The starting design is a nanobody (VHH) modelled against a helical face of a bacterial DUF1844 domain-containing protein.

Target: MEHPRIEFDAIRIQTARMMEIYALLKGELEKNAGLGLTDQTRAQLDRAIATIHANMRQLQELLAAFREENSPEAEEARELTEILEAVLQWHNEEGE

Starting design: QVQLQESGGGLVQAGGSLRLSCAGSGRTDDILLVAWFRQAPGKEREFVSSIFYSNNFKVYRDSVKGRFTIARDNAANAVYLQMNSLKPEDTAVYYCAALDLEDGLYYWGQGTQVTVSS

Here is the predicted structure of the unmutated complex.
């Protein structure tokens, strides 16, 4: 129990950090979708986004190991997985 | 430590609108995002929408896209959820939560009831 909690805490923190990086990179690409990026810079952003996307999918798999009923880790993992999935599927529908 | 208080819930007919507010107090320097979750009786709490604090990046659950809009008022230290074209399946207790960037933990409000009648 105590060892799984320590491991879970590390995964949770990394998930939050990856979501921040993803949101920032994705936001820059969307802001510049019409103008302003060279082909080389766009390709570099696309590769970075793909890497973070793969890392977040790996974190989803690690979170799945903690999804057990009747424990705080399971509920936390489920909630974090839901927002992580929403972030991975994001499309900018509105300005702001 | 951030403290959150929801308001704006109530009873509304299908097709109607409500605006939920999430007022924050305390330190906001480490907030990654504020999210709305909802929980209907007998169901698990589910994600609705979030707004990232660094760049106002917004995400939505598929079933609410085009109907719900999240926005932040930095001066008021508040996050709003504008809910339009409400359906009976939107009936739930709505919670706002702040996700702390440093520890990756949610800090939850107490919830506000939304009831949509047909």
């Amino acid at each position: 129990m105590e060892h799984p909690r320590i491991e879970f805490d590390a995964i949770r923190i990394q998930t939050a950090r990856m979501m921040e990086i993803y949101a920032l990179l994705k936001g820059e690409l969307e802001k510049n979708a019409g103008l302003g990026l060279t082909d080389q810079t766009r390709a570099q952003l696309d590769r970075a986004i793909a890497t973070i996307h793969a890392n977040m999918r790996q974190l989803q798999e690690l979170l799945a190991a903690f999804r057990e009923e009747n424990s705080p880790e399971a509920e936390e993992a489920r909630e974090l997985t839901e927002i992580l999935e929403a972030v991975l599927q994001w499309h900018n529908e509105e300005g702001e | 430590q951030v403290q959150l208080q929801e308001s704006g819930g109530g009873l509304v007919q299908a097709g109607g609108s409500l605006r939920l507010s999430c007022a924050g107090s305390g330190r906001t320097d480490d907030i990654l995002l504020v999210a709305w979750f909802r929980q209907a009786p007998g169901k698990e709490r589910e994600f609705v929408s979030s707004i990232f604090y660094s760049n106002n990046f917004k995400v939505y659950r598929d079933s609410v896209k085009g109907r719900f809009t999240i926005a932040r008022d930095n001066a008021a230290n508040a996050v709003y959820l504008q809910m339009n074209s409400l359906k009976p399946e939107d009936t739930a207790v709505y919670y706002c939560a702040a996700l702390d960037l440093e520890d990756g933990l949610y800090y939850w409000g107490q919830g506000t009831q939304v009831t949509v009648s047909s």

Numbering runs sequentially along each chain, not by an antibody scheme. The structures are models, and every verdict on binding comes from computation, not measurement.

The binder's CDR1 and CDR3 loops lie along the target's helix from Arg12 to Glu20. CDR2 reaches the target's Ala23, Val87 and Trp90, while the framework covers the target from Arg78 to Ala86, forming salt bridges with its Arg78 and Glu79.

## Variant 1: positions 50 and 57

A quick check on glutamine in place of Ser50 and tryptophan in place of Phe57: gain, loss or wash?

Prediction: a large loss. In CDR2, Ser50 only grazes the target's Ile83, while Phe57 rests on the target's Ala23 and Trp90. The variant cannot be placed with confidence. Both new side chains are larger, so crowding is plausible, but neither can be singled out.

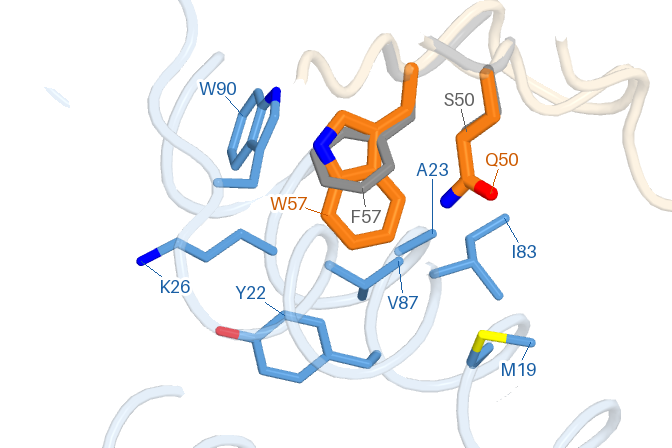
Tryptophan 57 and glutamine 50, laid onto the earlier pose near the target's Ala23, Ile83 and Trp90, with old side chains gray, new ones orange and target residues blue. Throughout, dashed lines are the polar contacts of just the one model drawn; some don't hold up in repeat predictions, and the text doesn't count them.

## Variant 2: position 104

Glutamate in place of Gly104 would impair recognition of the target. True?

Prediction: true, recognition suffers. This CDR3 glycine hydrogen-bonds through its backbone to the target's Arg12. An acid might seem a natural partner for arginine, yet no reliable pose emerges. The loop may need glycine's flexibility or small size.

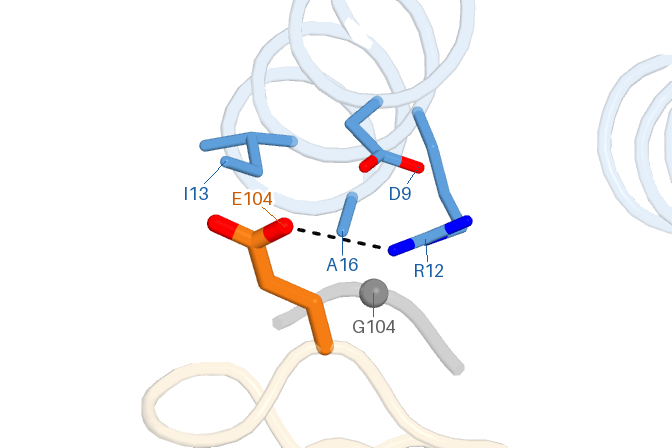
Glutamate in place of Gly104, with the target's Asp9, Arg12, Ile13 and Ala16.

## Variant 3: positions 57 and 105

How is binding affected by histidine in place of Phe57 and arginine in place of Leu105?

Prediction: positively. Histidine keeps the contact with the target's Trp90 but not Ala23. In CDR3, arginine lies against the target's Arg12 as leucine did, and adds a salt bridge to the target's Glu76 that may offset the neighbouring like charge. The binder's Lys65 also pairs with the target's Glu93, while its Lys58 loses a backbone hydrogen bond to Trp90. The credit cannot be divided, and both substitutions carry forward.

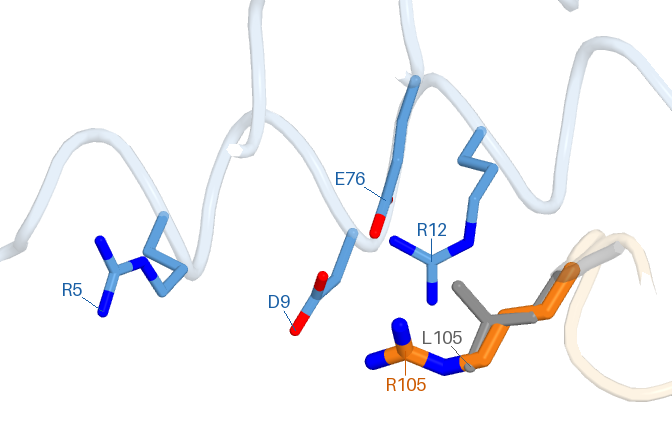
Arginine in place of Leu105, with the target's Arg5, Asp9, Arg12 and Glu76.

## Variant 4: position 32

Gain, loss or no change from phenylalanine in place of Leu32?

Prediction: a large loss. This CDR1 leucine nestles against the target's Ala16, Met19 and Glu20, and with phenylalanine the pose becomes uncertain. A rigid ring probably fits poorly so close to the helix.

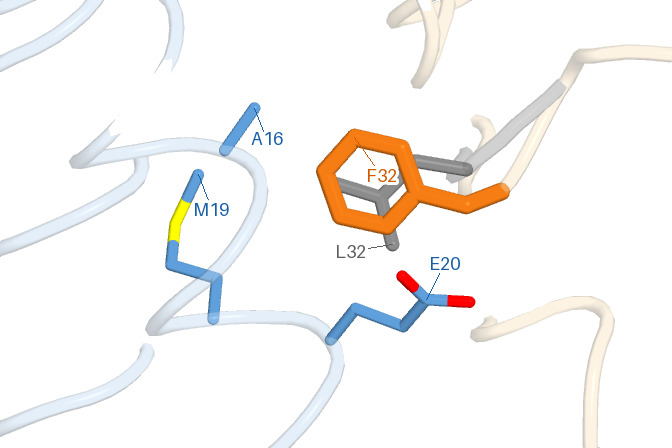
Phenylalanine in place of Leu32, with the target's Ala16, Met19 and Glu20.

## Variant 5: positions 33 and 105

Do alanine in place of Leu33 and glutamine in place of Arg105 weaken the binder's hold?

Prediction: yes, greatly, and no dependable pose is found. Alanine may be too short to replace the CDR1 leucine on the target's Ile83, and neutral glutamine cannot reproduce the salt bridge to the target's Glu76. Either or both could be responsible.

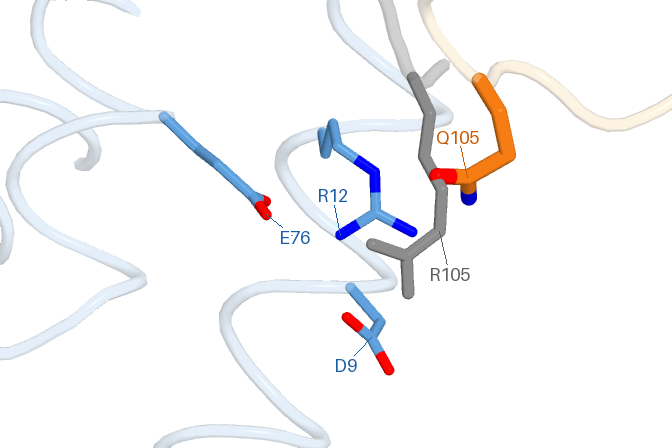
Glutamine in place of Arg105, laid onto the earlier pose near the target's Asp9, Arg12 and Glu76.

## Variant 6: positions 52 and 101

How does a variant with tryptophan in place of Phe52 and histidine in place of Leu101 stack up against the best design so far?

Prediction: behind it. In CDR2, tryptophan keeps phenylalanine's contacts with the target's Met19, Ala23 and Val87 but loses Ile83. In CDR3, histidine gains a hydrogen bond to the target's Glu20 and gives up leucine's contact with Arg17. Poorer packing at either site may outweigh the new bond.

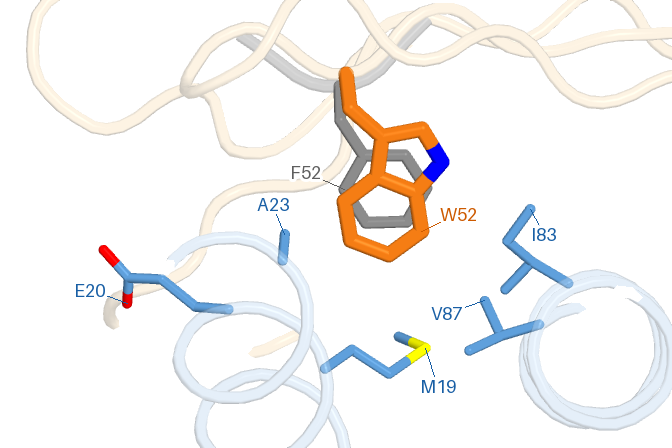
Tryptophan in place of Phe52, with the target's Met19, Glu20, Ala23, Ile83 and Val87.

## Variant 7: position 106

Is leucine in place of Tyr106 a gain, a loss or a wash?

Prediction: a large gain. The CDR3 tyrosine lies against the target's Glu79, whereas leucine reaches both Glu79 and Ile83. The binder's Phe37 now meets Ile83 too, and its Leu99 meets the target's Ala16. A smaller, nonpolar side chain seems to let the surfaces close more snugly, even though the binder's Leu101 leaves Arg17 and its Asp103 loses a backbone hydrogen bond to Arg12. Leu106 carries forward.

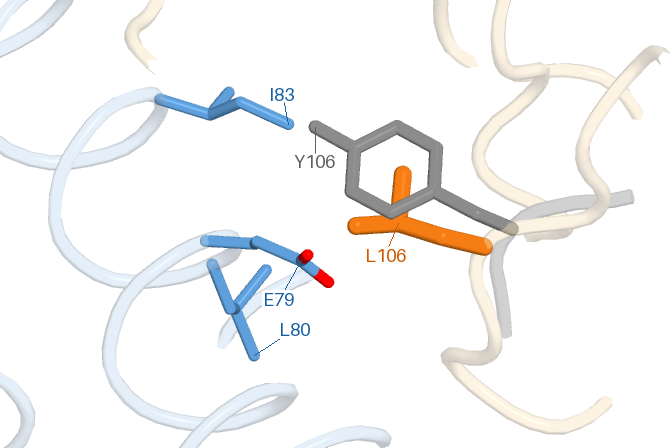
Leucine in place of Tyr106, with the target's Glu79, Leu80 and Ile83.

## Variant 8: position 101

Arginine in place of Leu101 would impair recognition. True?

Prediction: not true; recognition stays about steady. Leucine's packing on the target's Ala16 and Glu20 gives way to a salt bridge with Glu20. The binder's Asp103 regains its bond to Arg12, while its Leu32 loses the target's Met19. These changes appear to cancel, and leucine stays.

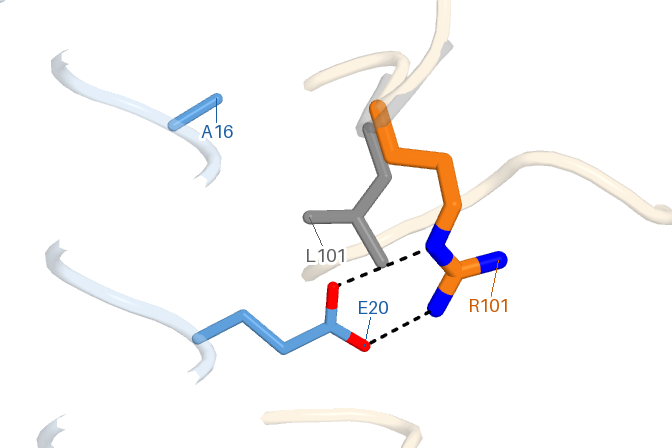
Arginine in place of Leu101, with the target's Ala16 and Glu20.

## Variant 9: position 99

How does binding respond to phenylalanine in place of Leu99?

Prediction: negatively. The CDR3 leucine touches the target's Ala16 and Leu80, and the ring adds Thr15 and Met19. However, the binder's Leu33 loses the target's Ile83, and its Leu106 loses Glu79. The extra bulk may gain local contact by propping its neighbours away.

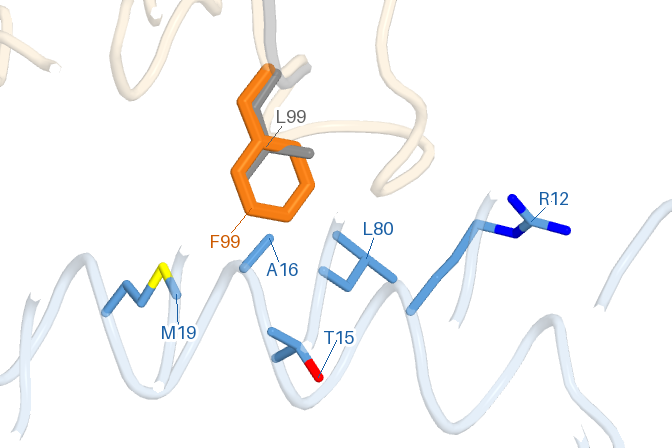
Phenylalanine in place of Leu99, with the target's Arg12, Thr15, Ala16, Met19 and Leu80.

## Variant 10: positions 101 and 105

Gain, loss or no change from asparagine in place of Leu101 and threonine in place of Arg105?

Prediction: a large loss. Asparagine hydrogen-bonds to the target's Glu20 and threonine to its Arg12, but both give up their predecessors' packing. The binder's Leu99 also loses the target's Ala16, though its Asp103 bonds to Arg12 again. Exposed hydrogen bonds compete with water and may not repay the lost packing and charge.

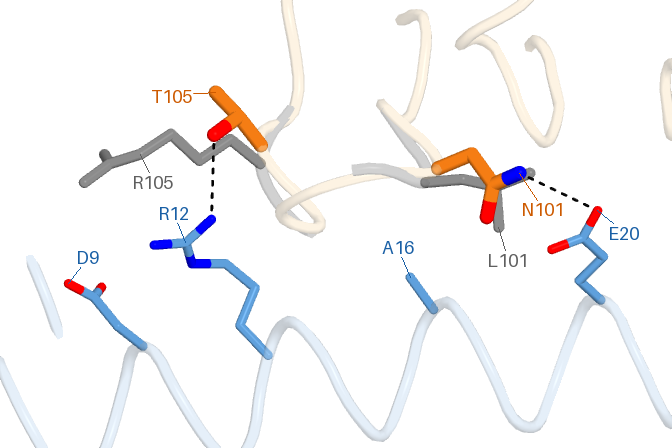
Asparagine in place of Leu101 and threonine in place of Arg105, with the target's Asp9, Arg12, Ala16 and Glu20.

## Variant 11: position 59

Does serine in place of Val59 loosen the binder's hold?

Prediction: no, the hold becomes firmer. In the best design so far, this CDR2 valine rests on the target's Ala86. Serine hardly reaches it, and the binder's Leu99 loses the target's Ala16, so the contacts do not explain the gain. Ser59 carries forward.

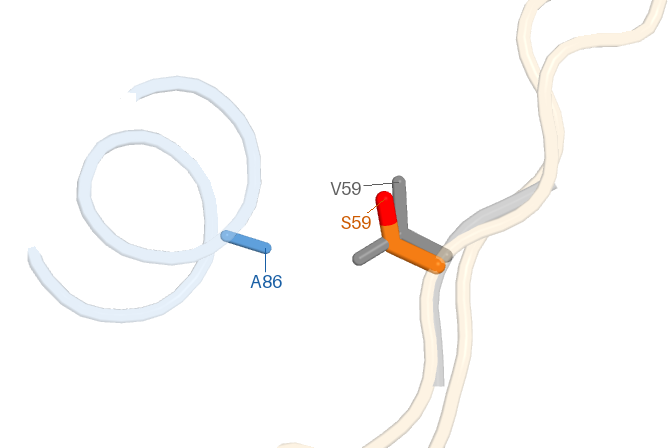
Serine in place of Val59, with the target's Ala86.

## Variant 12: position 101

With Ser59 present, how does arginine in place of Leu101 compare with the best design so far?

Prediction: roughly level. Leucine here touches the target's Ala16, Arg17 and Glu20. Arginine lies against Glu20 alone and forms a salt bridge with it, while the binder's Leu32 again loses Met19. The trade looks even, and leucine stays.

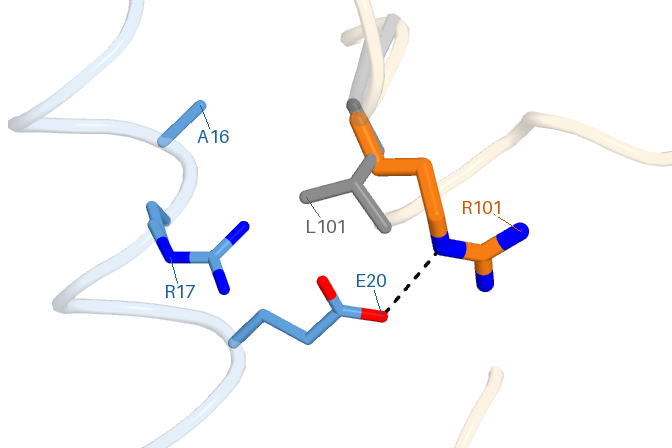
Arginine in place of Leu101, with the target's Ala16, Arg17 and Glu20.

## Variant 13: position 101

A quick check on aspartate in place of Leu101: gain, loss or wash?

Prediction: a wash. Aspartate touches only the target's Glu20, bringing like charges together, and the binder's Ala35 loses the target's Ile83. Since opposite charges fare alike here, pairing with Glu20 probably matters little, perhaps because water screens it. Leucine is kept.

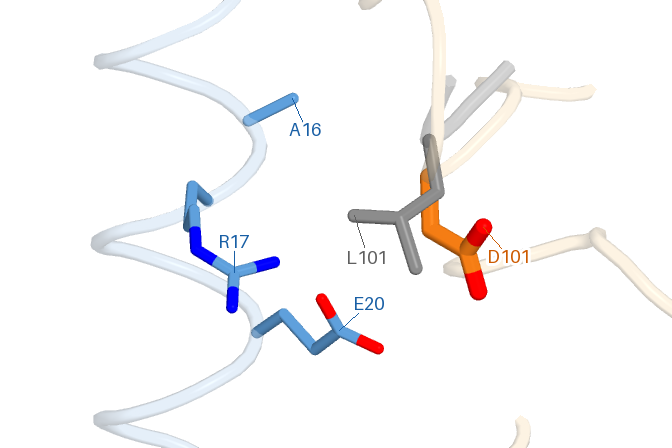
Aspartate in place of Leu101, with the target's Ala16, Arg17 and Glu20.

## Variant 14: position 52

Arginine in place of Phe52 would impair recognition. True?

Prediction: true, and severely. Phenylalanine now spans the target's Met19, Ala23, Val87 and Trp90, and arginine keeps only Ala23 and Trp90. The binder's His57 and Ser59 gain hydrogen bonds to the target's Glu30 and Ala86 backbone, respectively, but contacts with the target's Leu80, Ile83 and Glu93 disappear. A charged group seems ill suited to this nonpolar patch.

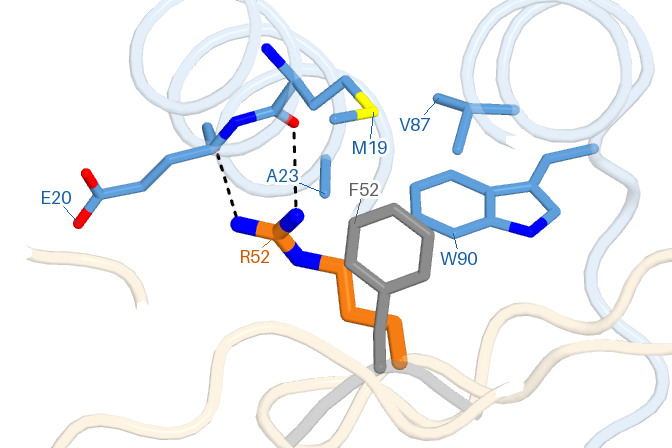
Arginine in place of Phe52, with the target's Met19, Glu20, Ala23, Val87 and Trp90.

## Variant 15: positions 101 and 105

How is binding affected by phenylalanine in place of Leu101 and tyrosine in place of Arg105?

Prediction: very negatively. Phenylalanine keeps the target's Glu20 but loses Ala16 and Arg17. Tyrosine still lies on the target's Arg12, without the charge repulsion, but forfeits the salt bridge that arginine now makes with the target's Asp9. The binder's Lys65 also parts from Glu93. Lost charge pairing may contribute, though neither substitution is tested alone.

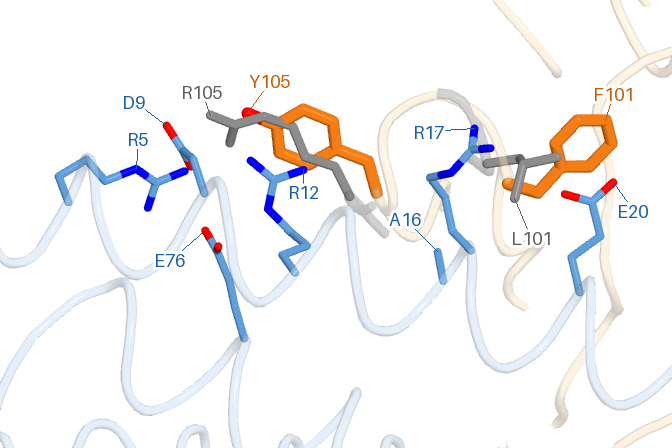
Tyrosine in place of Arg105 and phenylalanine in place of Leu101, with target residues including Asp9, Arg12, Ala16, Arg17 and Glu20.

## Variant 16: position 52

Gain, loss or no change from glycine in place of Phe52?

Prediction: a large loss. Of the ring's target partners, glycine only brushes Trp90, and the pose shifts. New contacts form with the target's Trp90 and Glu30, but the binder's Leu32 loses Ala16, its Ala35 loses Ile83, and its Arg45 loses the salt bridge to Glu79. The ring apparently helps hold the whole binder in position.

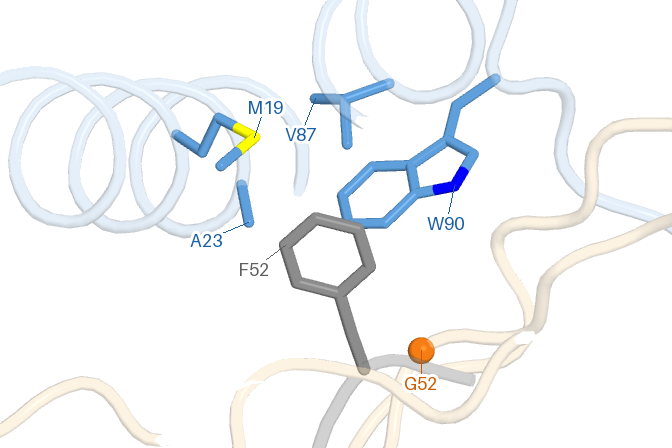
Glycine in place of Phe52, with the target's Met19, Ala23, Val87 and Trp90.

## Variant 17: positions 33 and 101

Do phenylalanine in place of Leu33 and phenylalanine in place of Leu101 reduce the binder's hold?

Prediction: yes, sharply. The binder's Phe33 still meets the target's Ile83, while Phe101 keeps only Glu20. Despite new hydrogen bonds to the target's Arg12 and Trp90, the binder's Ala35, Phe52 and Leu99 lose Ile83, Ala23 and Leu80, respectively. One or both rings may disturb the surrounding fit.

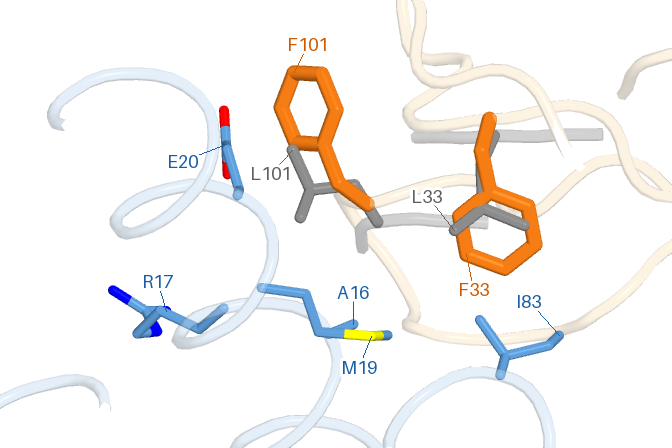
Phenylalanines in place of Leu101 and Leu33, with the target's Ala16, Arg17, Met19, Glu20 and Ile83.

## Variant 18: position 102

How does glutamine in place of Glu102 stack up against the best design so far?

Prediction: about level. Either side chain at this CDR3 position only skims the target's Ile13, so removing the charge probably changes little at the interface. Glutamate stays.

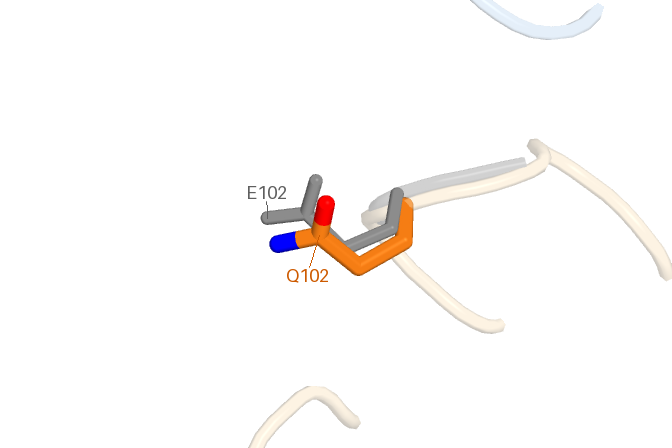
Glutamine in place of Glu102, with no target residue close enough to be drawn.

## What the target wants

The best design overall is variant 11, which carries His57, Ser59, Arg105 and Leu106. It has a confidently modelled interface and is predicted to bind far better than the start.

Final design: QVQLQESGGGLVQAGGSLRLSCAGSGRTDDILLVAWFRQAPGKEREFVSSIFYSNNHKSYRDSVKGRFTIARDNAANAVYLQMNSLKPEDTAVYYCAALDLEDGRLYWGQGTQVTVSS

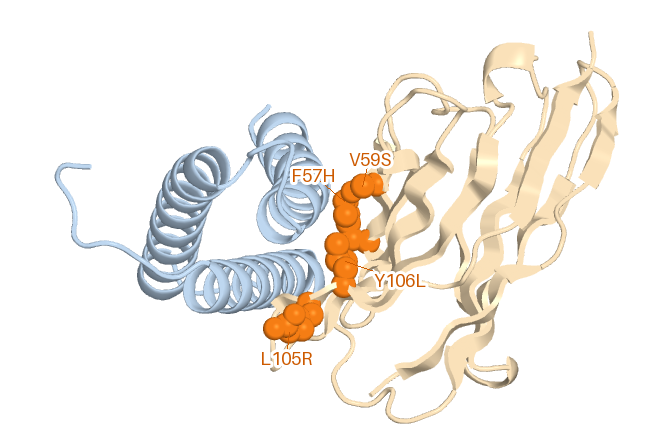
The final complex, with the target pale blue, the binder pale orange and the side chains that differ from the start as orange spheres.

The predictions favor closely fitted nonpolar side chains over the target's helices. The binder's Phe52 covers Met19, Ala23, Val87 and Trp90, and its Leu32, Leu33, Leu99 and Leu106 cover Ala16, Met19, Leu80 and Ile83. Leucine instead of tyrosine at 106 gives the largest predicted gain. The framework's Phe37 and Phe47 add packing, and its Glu44 and Arg45 add salt bridges, although none of these is varied.

Around this core, the predictions favor serine at binder position 59, and histidine at 57 together with arginine at 105, which can reach the target's Asp9 or Glu76. Every variant replacing that arginine fares much worse, though always alongside another substitution. Position 101 tolerates leucine, arginine or aspartate, and 102 glutamate or glutamine.

The predictions argue against aromatic rings at binder positions 32 and 99, arginine or glycine at 52, and glutamate at 104. Variants with phenylalanine at 33 or 101, or tryptophan at 52 or 57, also fare poorly, but only as pairs of substitutions. On this target, an added hydrogen bond or salt bridge is not expected to improve a design if it comes at the cost of the nonpolar fit.